The target was the flagellar assembly factor FliW from Clostridia.

Target sequence: MTVDTNFEDLKTDEEKVITFINGIMGLEQYKKYLLLNHPGSDTVKWLQALNEPGIALPVADPSHFYPDYAPKISREELLKLDITSPQEAIVLCVLTISKEAKNITMNLKAPIVINPAQRLADQFIAENPEYDIRQPINITKNSDDGRCKSC

Starting minibinder sequence: GKSSYKEENLVEIQIGNFVILGNFHYGDKSPEATWNRFKDTLAKALSSLGISIEREEKISDKELHLYTSSGYTIIAYLDEDGKDIESVEVIQ

Co-folded model of the target and the binder:
Amino acid sequence: MTVDTNFEDLKTDEEKVITFINGIMGLEQYKKYLLLNHPGSDTVKWLQALNEPGIALPVADPSHFYPDYAPKISREELLKLDITSPQEAIVLCVLTISKEAKNITMNLKAPIVINPAQRLADQFIAENPEYDIRQPINITKNSDDGRCKSC
Amino acid sequence: GKSSYKEENLVEIQIGNFVILGNFHYGDKSPEATWNRFKDTLAKALSSLGISIEREEKISDKELHLYTSSGYTIIAYLDEDGKDIESVEVIQ
């Protein structure tokens, strides 16, 4: 939003369009997305629905916050992504960012898995009972120790 | 690198009707610490399937065999530095 980027130019590159088989929960009518870098963040990316400027989700690699993250996903459902090699899969989780509460949560329960080679994706329900839809996380910019007390 | 998402090896562990996806990147931990975290994570993931780890066999500092109650054997390897899980194989 603050970056003066021509959104239409980003949507014309069909080689970068990711197609969701079933779609993101609550947004199932939108099947095509672009995965965009977030200015000023190496951690957060935007999953931008194609031709829908108002539909974009902040996402991040959950292993950055939870190195032990290991979602258990139905084999039958995962096969629809045509993943032939584990190195080809990308796992992202949706963030919920509240400006007033300074709360950022990550949906560990419903990971998005992307096959970048085939440009296919979907959102799955992980069968791990310990994973939460609203897992609190701490995103501190340019800091490993979180020393920003005056921010 | 050329892709900021794919800097780490993603491990796929196929158990029956489920796939467990994780990178198991723990940093500069000892092999023992890495094995303990891997086993704990895997045990939790398997428990909801009614599967327990019944026996383990440490072949070396970098190779571990886990024998499960369901007849699956999980064979895991550490990377050269002993920091992270490099690969996992499942045998039934």

All structures and binding outcomes here were predicted by computation, and none was measured.

## Mutant 1: Y5→K, H25→F, T41→E, K62→D

The first mutant combined Y5→K, H25→F and K62→D in the binder's loops with T41→E in its first helix. Y5 had grazed target D61 and T41 had rested against target D68, while H25 and K62 had no consistent partner on FliW.

The takeaway for this set was that predicted binding deteriorated, so the starting design remained the parent sequence. The mutant could not be placed reliably on the target. A glutamate at binder position 41 may have repelled target D68, but no substitution could be singled out.

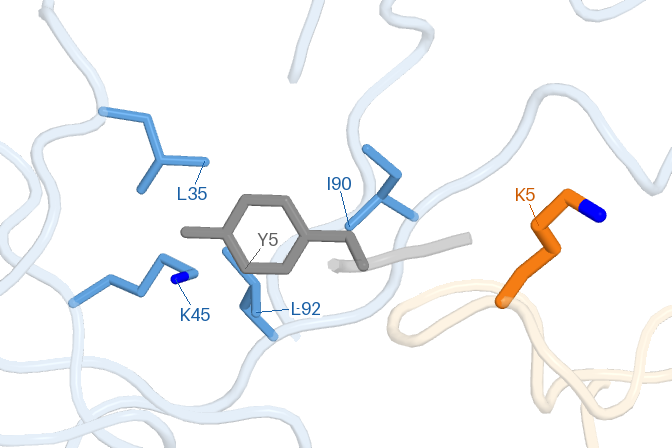
Y5→K with the mutant laid onto the parent's pose, showing the old side chain in gray, the new one in orange, and target L35, K45, I90 and L92 in blue. Dashes in these pictures mark polar contacts in a single prediction; some don't hold up in repeat predictions, and the text doesn't count them.

## Mutant 2: Y5→K

Y5→K was next made alone, replacing the loop tyrosine that had brushed target D61.

Given this substitution, the mutant was expected to surpass the parent sequence in binding, and it was carried forward. K5 made no lasting target contact, although binder L21 gained one with target L78. These contacts did not clearly explain the improvement. The result did suggest that the first mutant's loss involved at least one of its other substitutions.

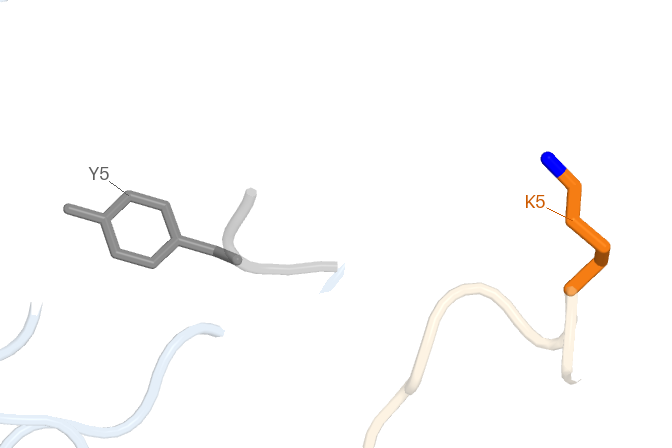
Y5→K with the old binder laid onto the new pose and no target residue near enough to draw.

## Mutant 3: F24→V

F24→V shortened a binder loop residue whose ring had lain against target A70.

Once it was introduced, the design became a much weaker binder in the prediction, and F24 was retained. No dependable binding pose emerged. Valine probably lacked the reach to cover the small, nonpolar alanine, or the bulk to hold the binder's loop in shape.

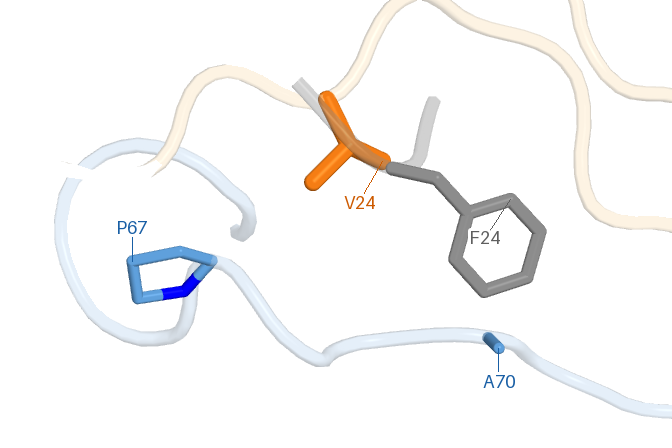
F24→V laid onto the parent's pose, beside target P67 and A70.

## Mutant 4: L21→I

L21→I altered the binder's second strand, where leucine had formed a backbone-to-backbone hydrogen bond with target P71 and touched target L78.

Against the target, this mutant was predicted to perform far worse than the parent sequence, and it was dropped. Its position on FliW was uncertain. Isoleucine is similarly hydrophobic but branches closer to the backbone, so the site appeared sensitive to side-chain shape.

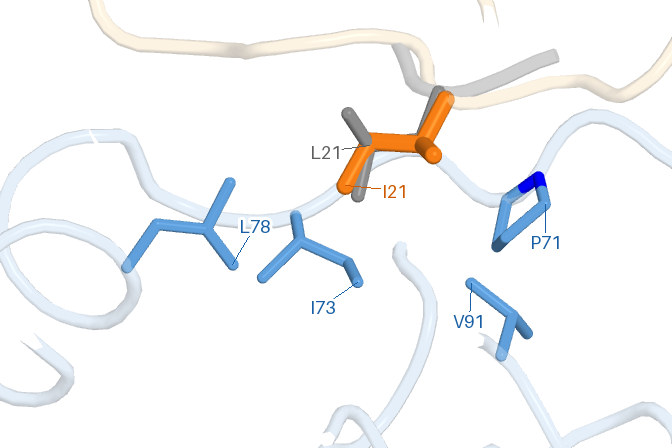
L21→I among target P71, I73, L78 and V91.

## Mutant 5: G16→A, I20→N, F24→L, R37→K

This mutant carried G16→A and F24→L in binder loops, I20→N in the second strand and R37→K in the first helix. G16 had skimmed target R75, I20 had contacted target A70 and K72, F24 had covered target A70, and R37 had formed a salt bridge with target D68.

When introduced together, the substitutions severely impaired modelled binding, and none was kept. No convincing complex was obtained. Losing the nonpolar surface of binder I20 was one plausible cause, though it could not be separated from the other changes.

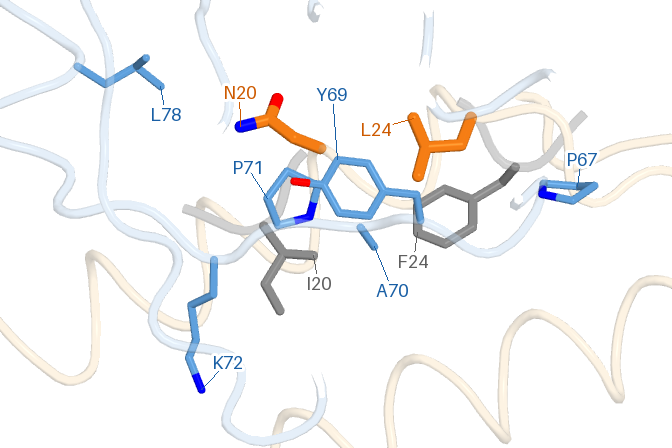
I20→N and F24→L laid onto the parent's pose, near target P67, Y69, A70, P71, K72 and L78.

## Mutant 6: A45→N

A45→N put an amide side chain on the binder's first helix, where alanine had hydrogen-bonded to target K72 through its backbone.

In terms of predicted binding, A45→N made the binder far superior to the parent sequence, which it replaced. N45 hydrogen-bonded to the backbone of target A70 and to target K72 and N128. An amide can both donate and accept hydrogen bonds, which probably let it tie together two stretches of FliW as a methyl group could not.

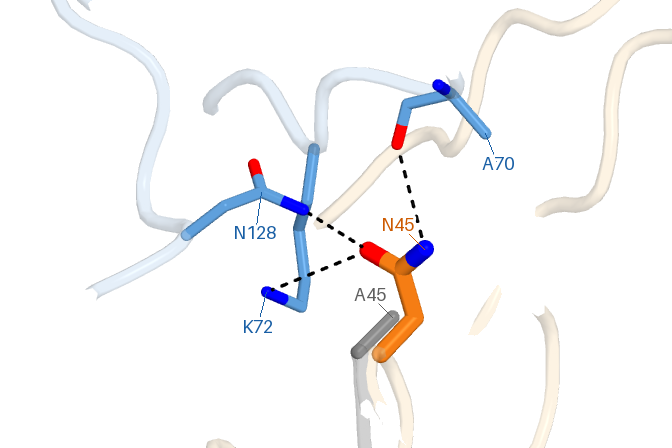
A45→N with target A70, K72 and N128.

## Mutant 7: G1→Q

G1→Q changed the binder's N-terminal residue, which had made no persistent contact with FliW.

The takeaway for G1→Q was that computed binding held roughly steady, and the parent sequence kept its glycine. Glutamine found no stable partner either, presumably because this end of the chain lay away from the interface.

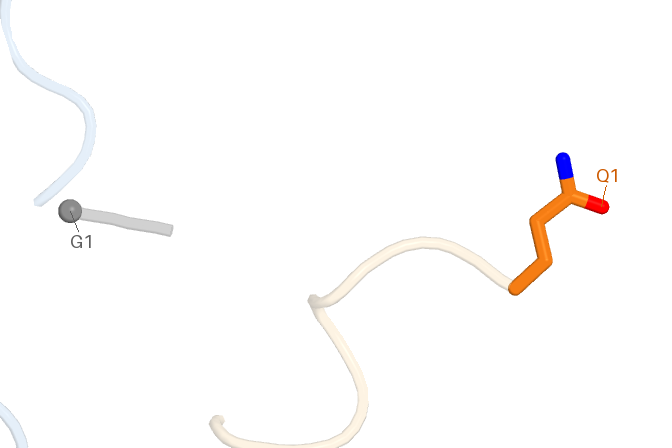
G1→Q with the old binder laid onto the new pose and no target residue within drawing distance.

## Mutant 8: L49→V

L49→V trimmed a residue in the binder's first helix that had leaned on target K72.

Given L49→V, the mutant was expected to fall well short of the parent sequence in binding, and it was set aside. V49 still touched target K72, but the binder sat differently on FliW. The shorter side chain may have kept that contact only by forcing a rearrangement, and valine also tends to suit helices less well than leucine.

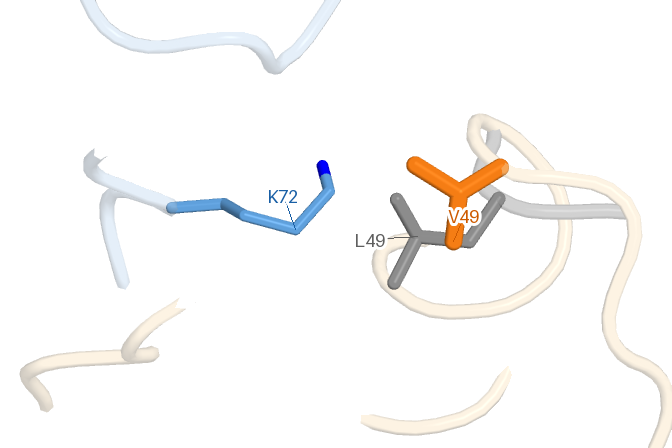
L49→V next to target K72.

## Mutant 9: N45→Q

N45→Q added a methylene to the binder's helix residue that had hydrogen-bonded to target K72, N128 and the A70 backbone.

With N45→Q in place, the modelled design became a far weaker binder, so asparagine stayed. The mutant had no well-defined pose. Since glutamine carries the same amide, the advantage of asparagine over alanine probably depended on holding that group at a particular distance from the helix.

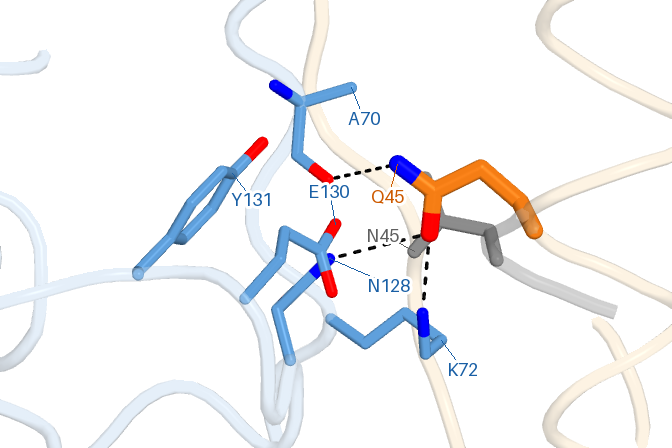
N45→Q with target A70, K72, N128, E130 and Y131.

## Mutant 10: L10→I

L10→I swapped isomers in a binder loop, where leucine had sat against target A89 and V91.

Against the target, the mutant's predicted performance was about on par with the parent sequence, which was left unchanged. I10 reached the same nonpolar residues, suggesting that this patch accepted either shape. Elsewhere, packing was lost between binder Q14 and target R75 and between binder I20 and target K72, at no evident cost.

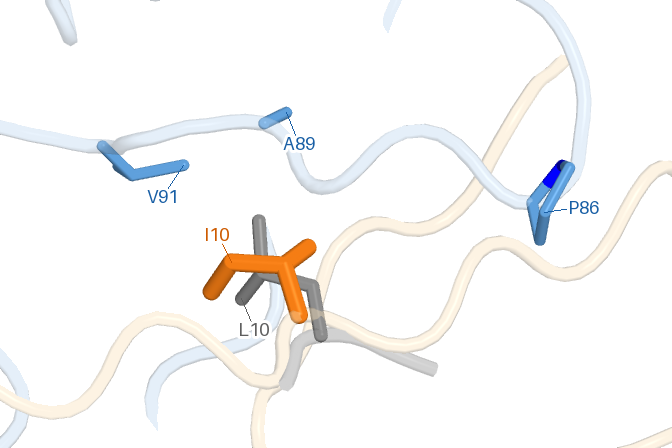
L10→I near target P86, A89 and V91.

## Mutant 11: F18→G

F18→G removed a side chain from the binder's second strand that had lain against target K72 and E127.

When introduced into this binder, F18→G impaired predicted binding and was not adopted. G18 only grazed target I73 and S74. Binder L10 gained contact with target P86, while binder E12 formed a salt bridge and binder Q14 a hydrogen bond with target R75. These gains apparently did not offset the missing ring or the flexibility that glycine brings to a strand.

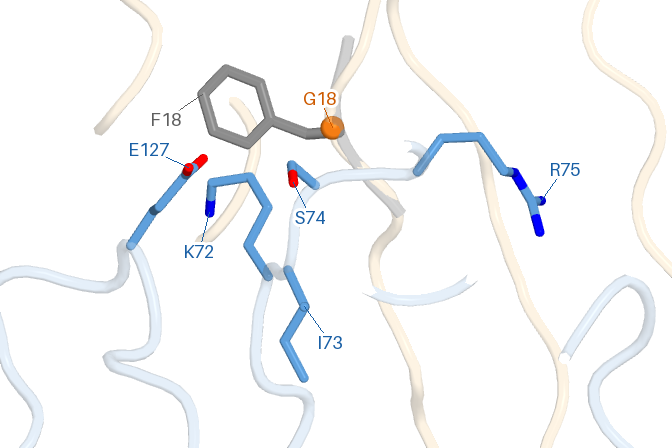
F18→G with target K72, I73, S74, R75 and E127.

## Mutant 12: L21→K

L21→K placed a charge at the binder strand position that had paired with the backbone of target P71 and touched target L78.

In terms of expected binding, L21→K left the binder far inferior to the parent sequence, and leucine was retained. No trustworthy pose was found. The neighbouring target residues were nonpolar, so burying a charged amine among them was probably costly.

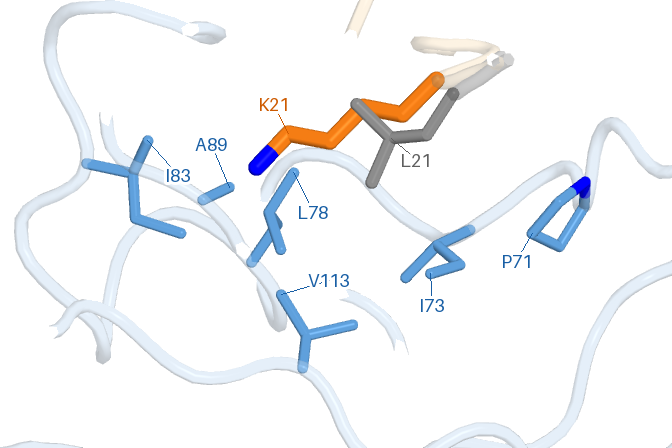
L21→K laid onto the parent's pose, among target P71, I73, L78, I83, A89 and V113.

## Mutant 13: E12→M

E12→M replaced an acidic residue in the binder's first strand that had touched target P86.

The takeaway for E12→M was that predicted binding improved, and this mutant became the parent sequence. M12 lay along target I83, T84, S85 and P86. Hydrogen bonds also appeared between binder Q14 and target R75, and between the binder's N45 backbone and target K72. A flexible, uncharged side chain likely fitted this surface better than a carboxylate, which prefers to stay hydrated.

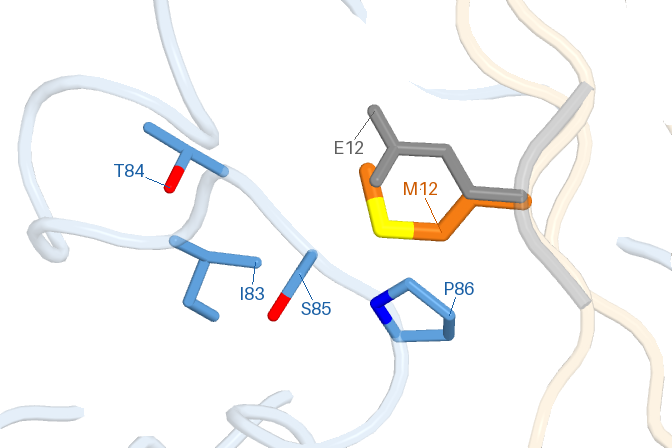
E12→M alongside target I83, T84, S85 and P86.

## Mutant 14: Y26→W, T41→V, S48→D, S70→A

Here Y26→W and S70→A in binder loops accompanied T41→V and S48→D in the first helix. Y26 had rested on target P67 and D68, and T41 had by now only brushed target D68 and A70. S48 had hydrogen-bonded to target K72 and touched target P129, while S70 had no regular partner on FliW.

Given these substitutions, the mutant was expected to surpass the parent sequence in binding, and all were carried forward. W26 stayed against target P67 and hydrogen-bonded to its backbone and to target D68, which V41 also contacted. D48 lay against target K72 and P129 and formed a salt bridge with that lysine, though it sat near the like-charged target E130. Binder A70 made no consistent contact.

Elsewhere, target K72 gained packing from binder N45 and lost it from binder F18, and binder N23 traded its hydrogen bond to target S63 for simple contact. The new polar interactions plausibly outweighed the repulsion, but no single substitution could be credited.

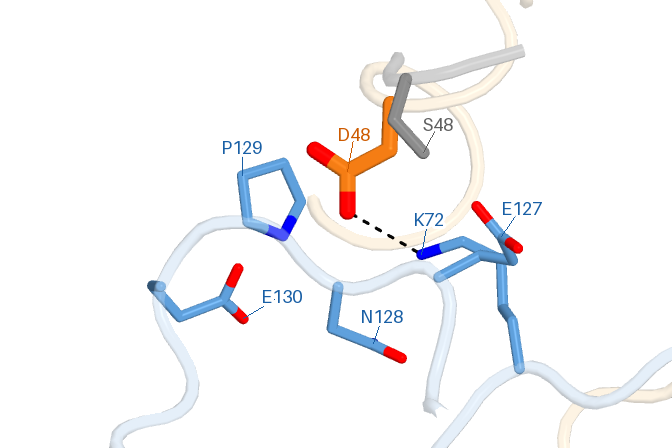
S48→D with target K72, E127, N128, P129 and E130.

## Mutant 15: L21→Y

L21→Y brought an aromatic ring to the binder's second strand, where leucine had kept its backbone bond to target P71 and now touched target V91.

Once L21→Y was introduced, the design became a weaker binder by prediction, and the substitution was discarded. Y21 preserved the backbone bond and contacted target P71, I73, L78 and A89, but binder F24 lost touch with target A70. The larger ring may have displaced neighbouring parts of the interface. Together with the isoleucine and lysine results, this suggested a nonpolar site matched to leucine's size and shape.

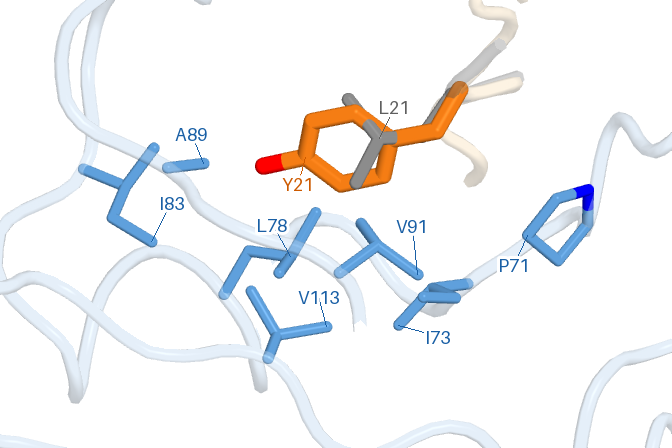
L21→Y among target P71, I73, L78, I83, A89, V91 and V113.

## The resulting design

Mutant 14 was the best design overall, with far better predicted binding than the start. It carried Y5→K, E12→M, Y26→W, T41→V, A45→N, S48→D and S70→A.

Final sequence: GKSSKKEENLVMIQIGNFVILGNFHWGDKSPEATWNRFKDVLAKNLSDLGISIEREEKISDKELHLYTSAGYTIIAYLDEDGKDIESVEVIQ

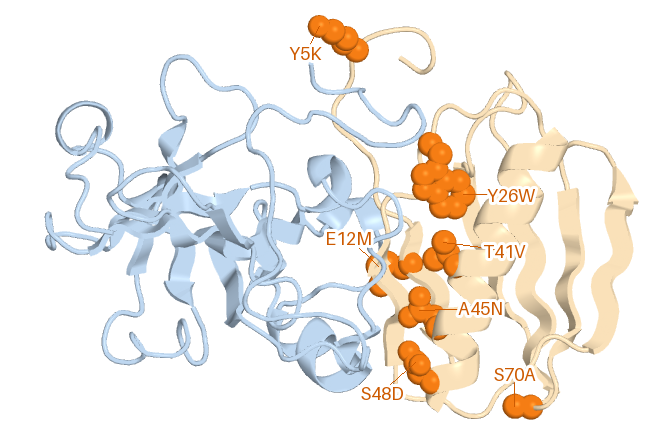
The whole final complex, with the target in pale blue, the binder in pale orange and the side chains that differ from the start as orange spheres.

## What FliW wanted from a binder

The predictions favored a binder whose N17, V19 and L21 paired backbone to backbone with target R75, I73 and P71. Around that pairing they preferred sizeable nonpolar binder side chains: leucine at 21, phenylalanine at 18 and 24, and methionine at 12 against target I83 to P86. Binder position 10 accepted leucine or isoleucine.

On the binder's helix, they favored asparagine at 45 to link target A70, K72 and N128, and leucine at 49 against target K72. Binder W26, V41 and D48 were supported only as a group, with W26 and V41 joining the R37 salt bridge around target D68.

The predictions argued against a charged, β-branched or aromatic residue at binder position 21, smaller side chains at 18, 24 or 49, and a longer amide at 45.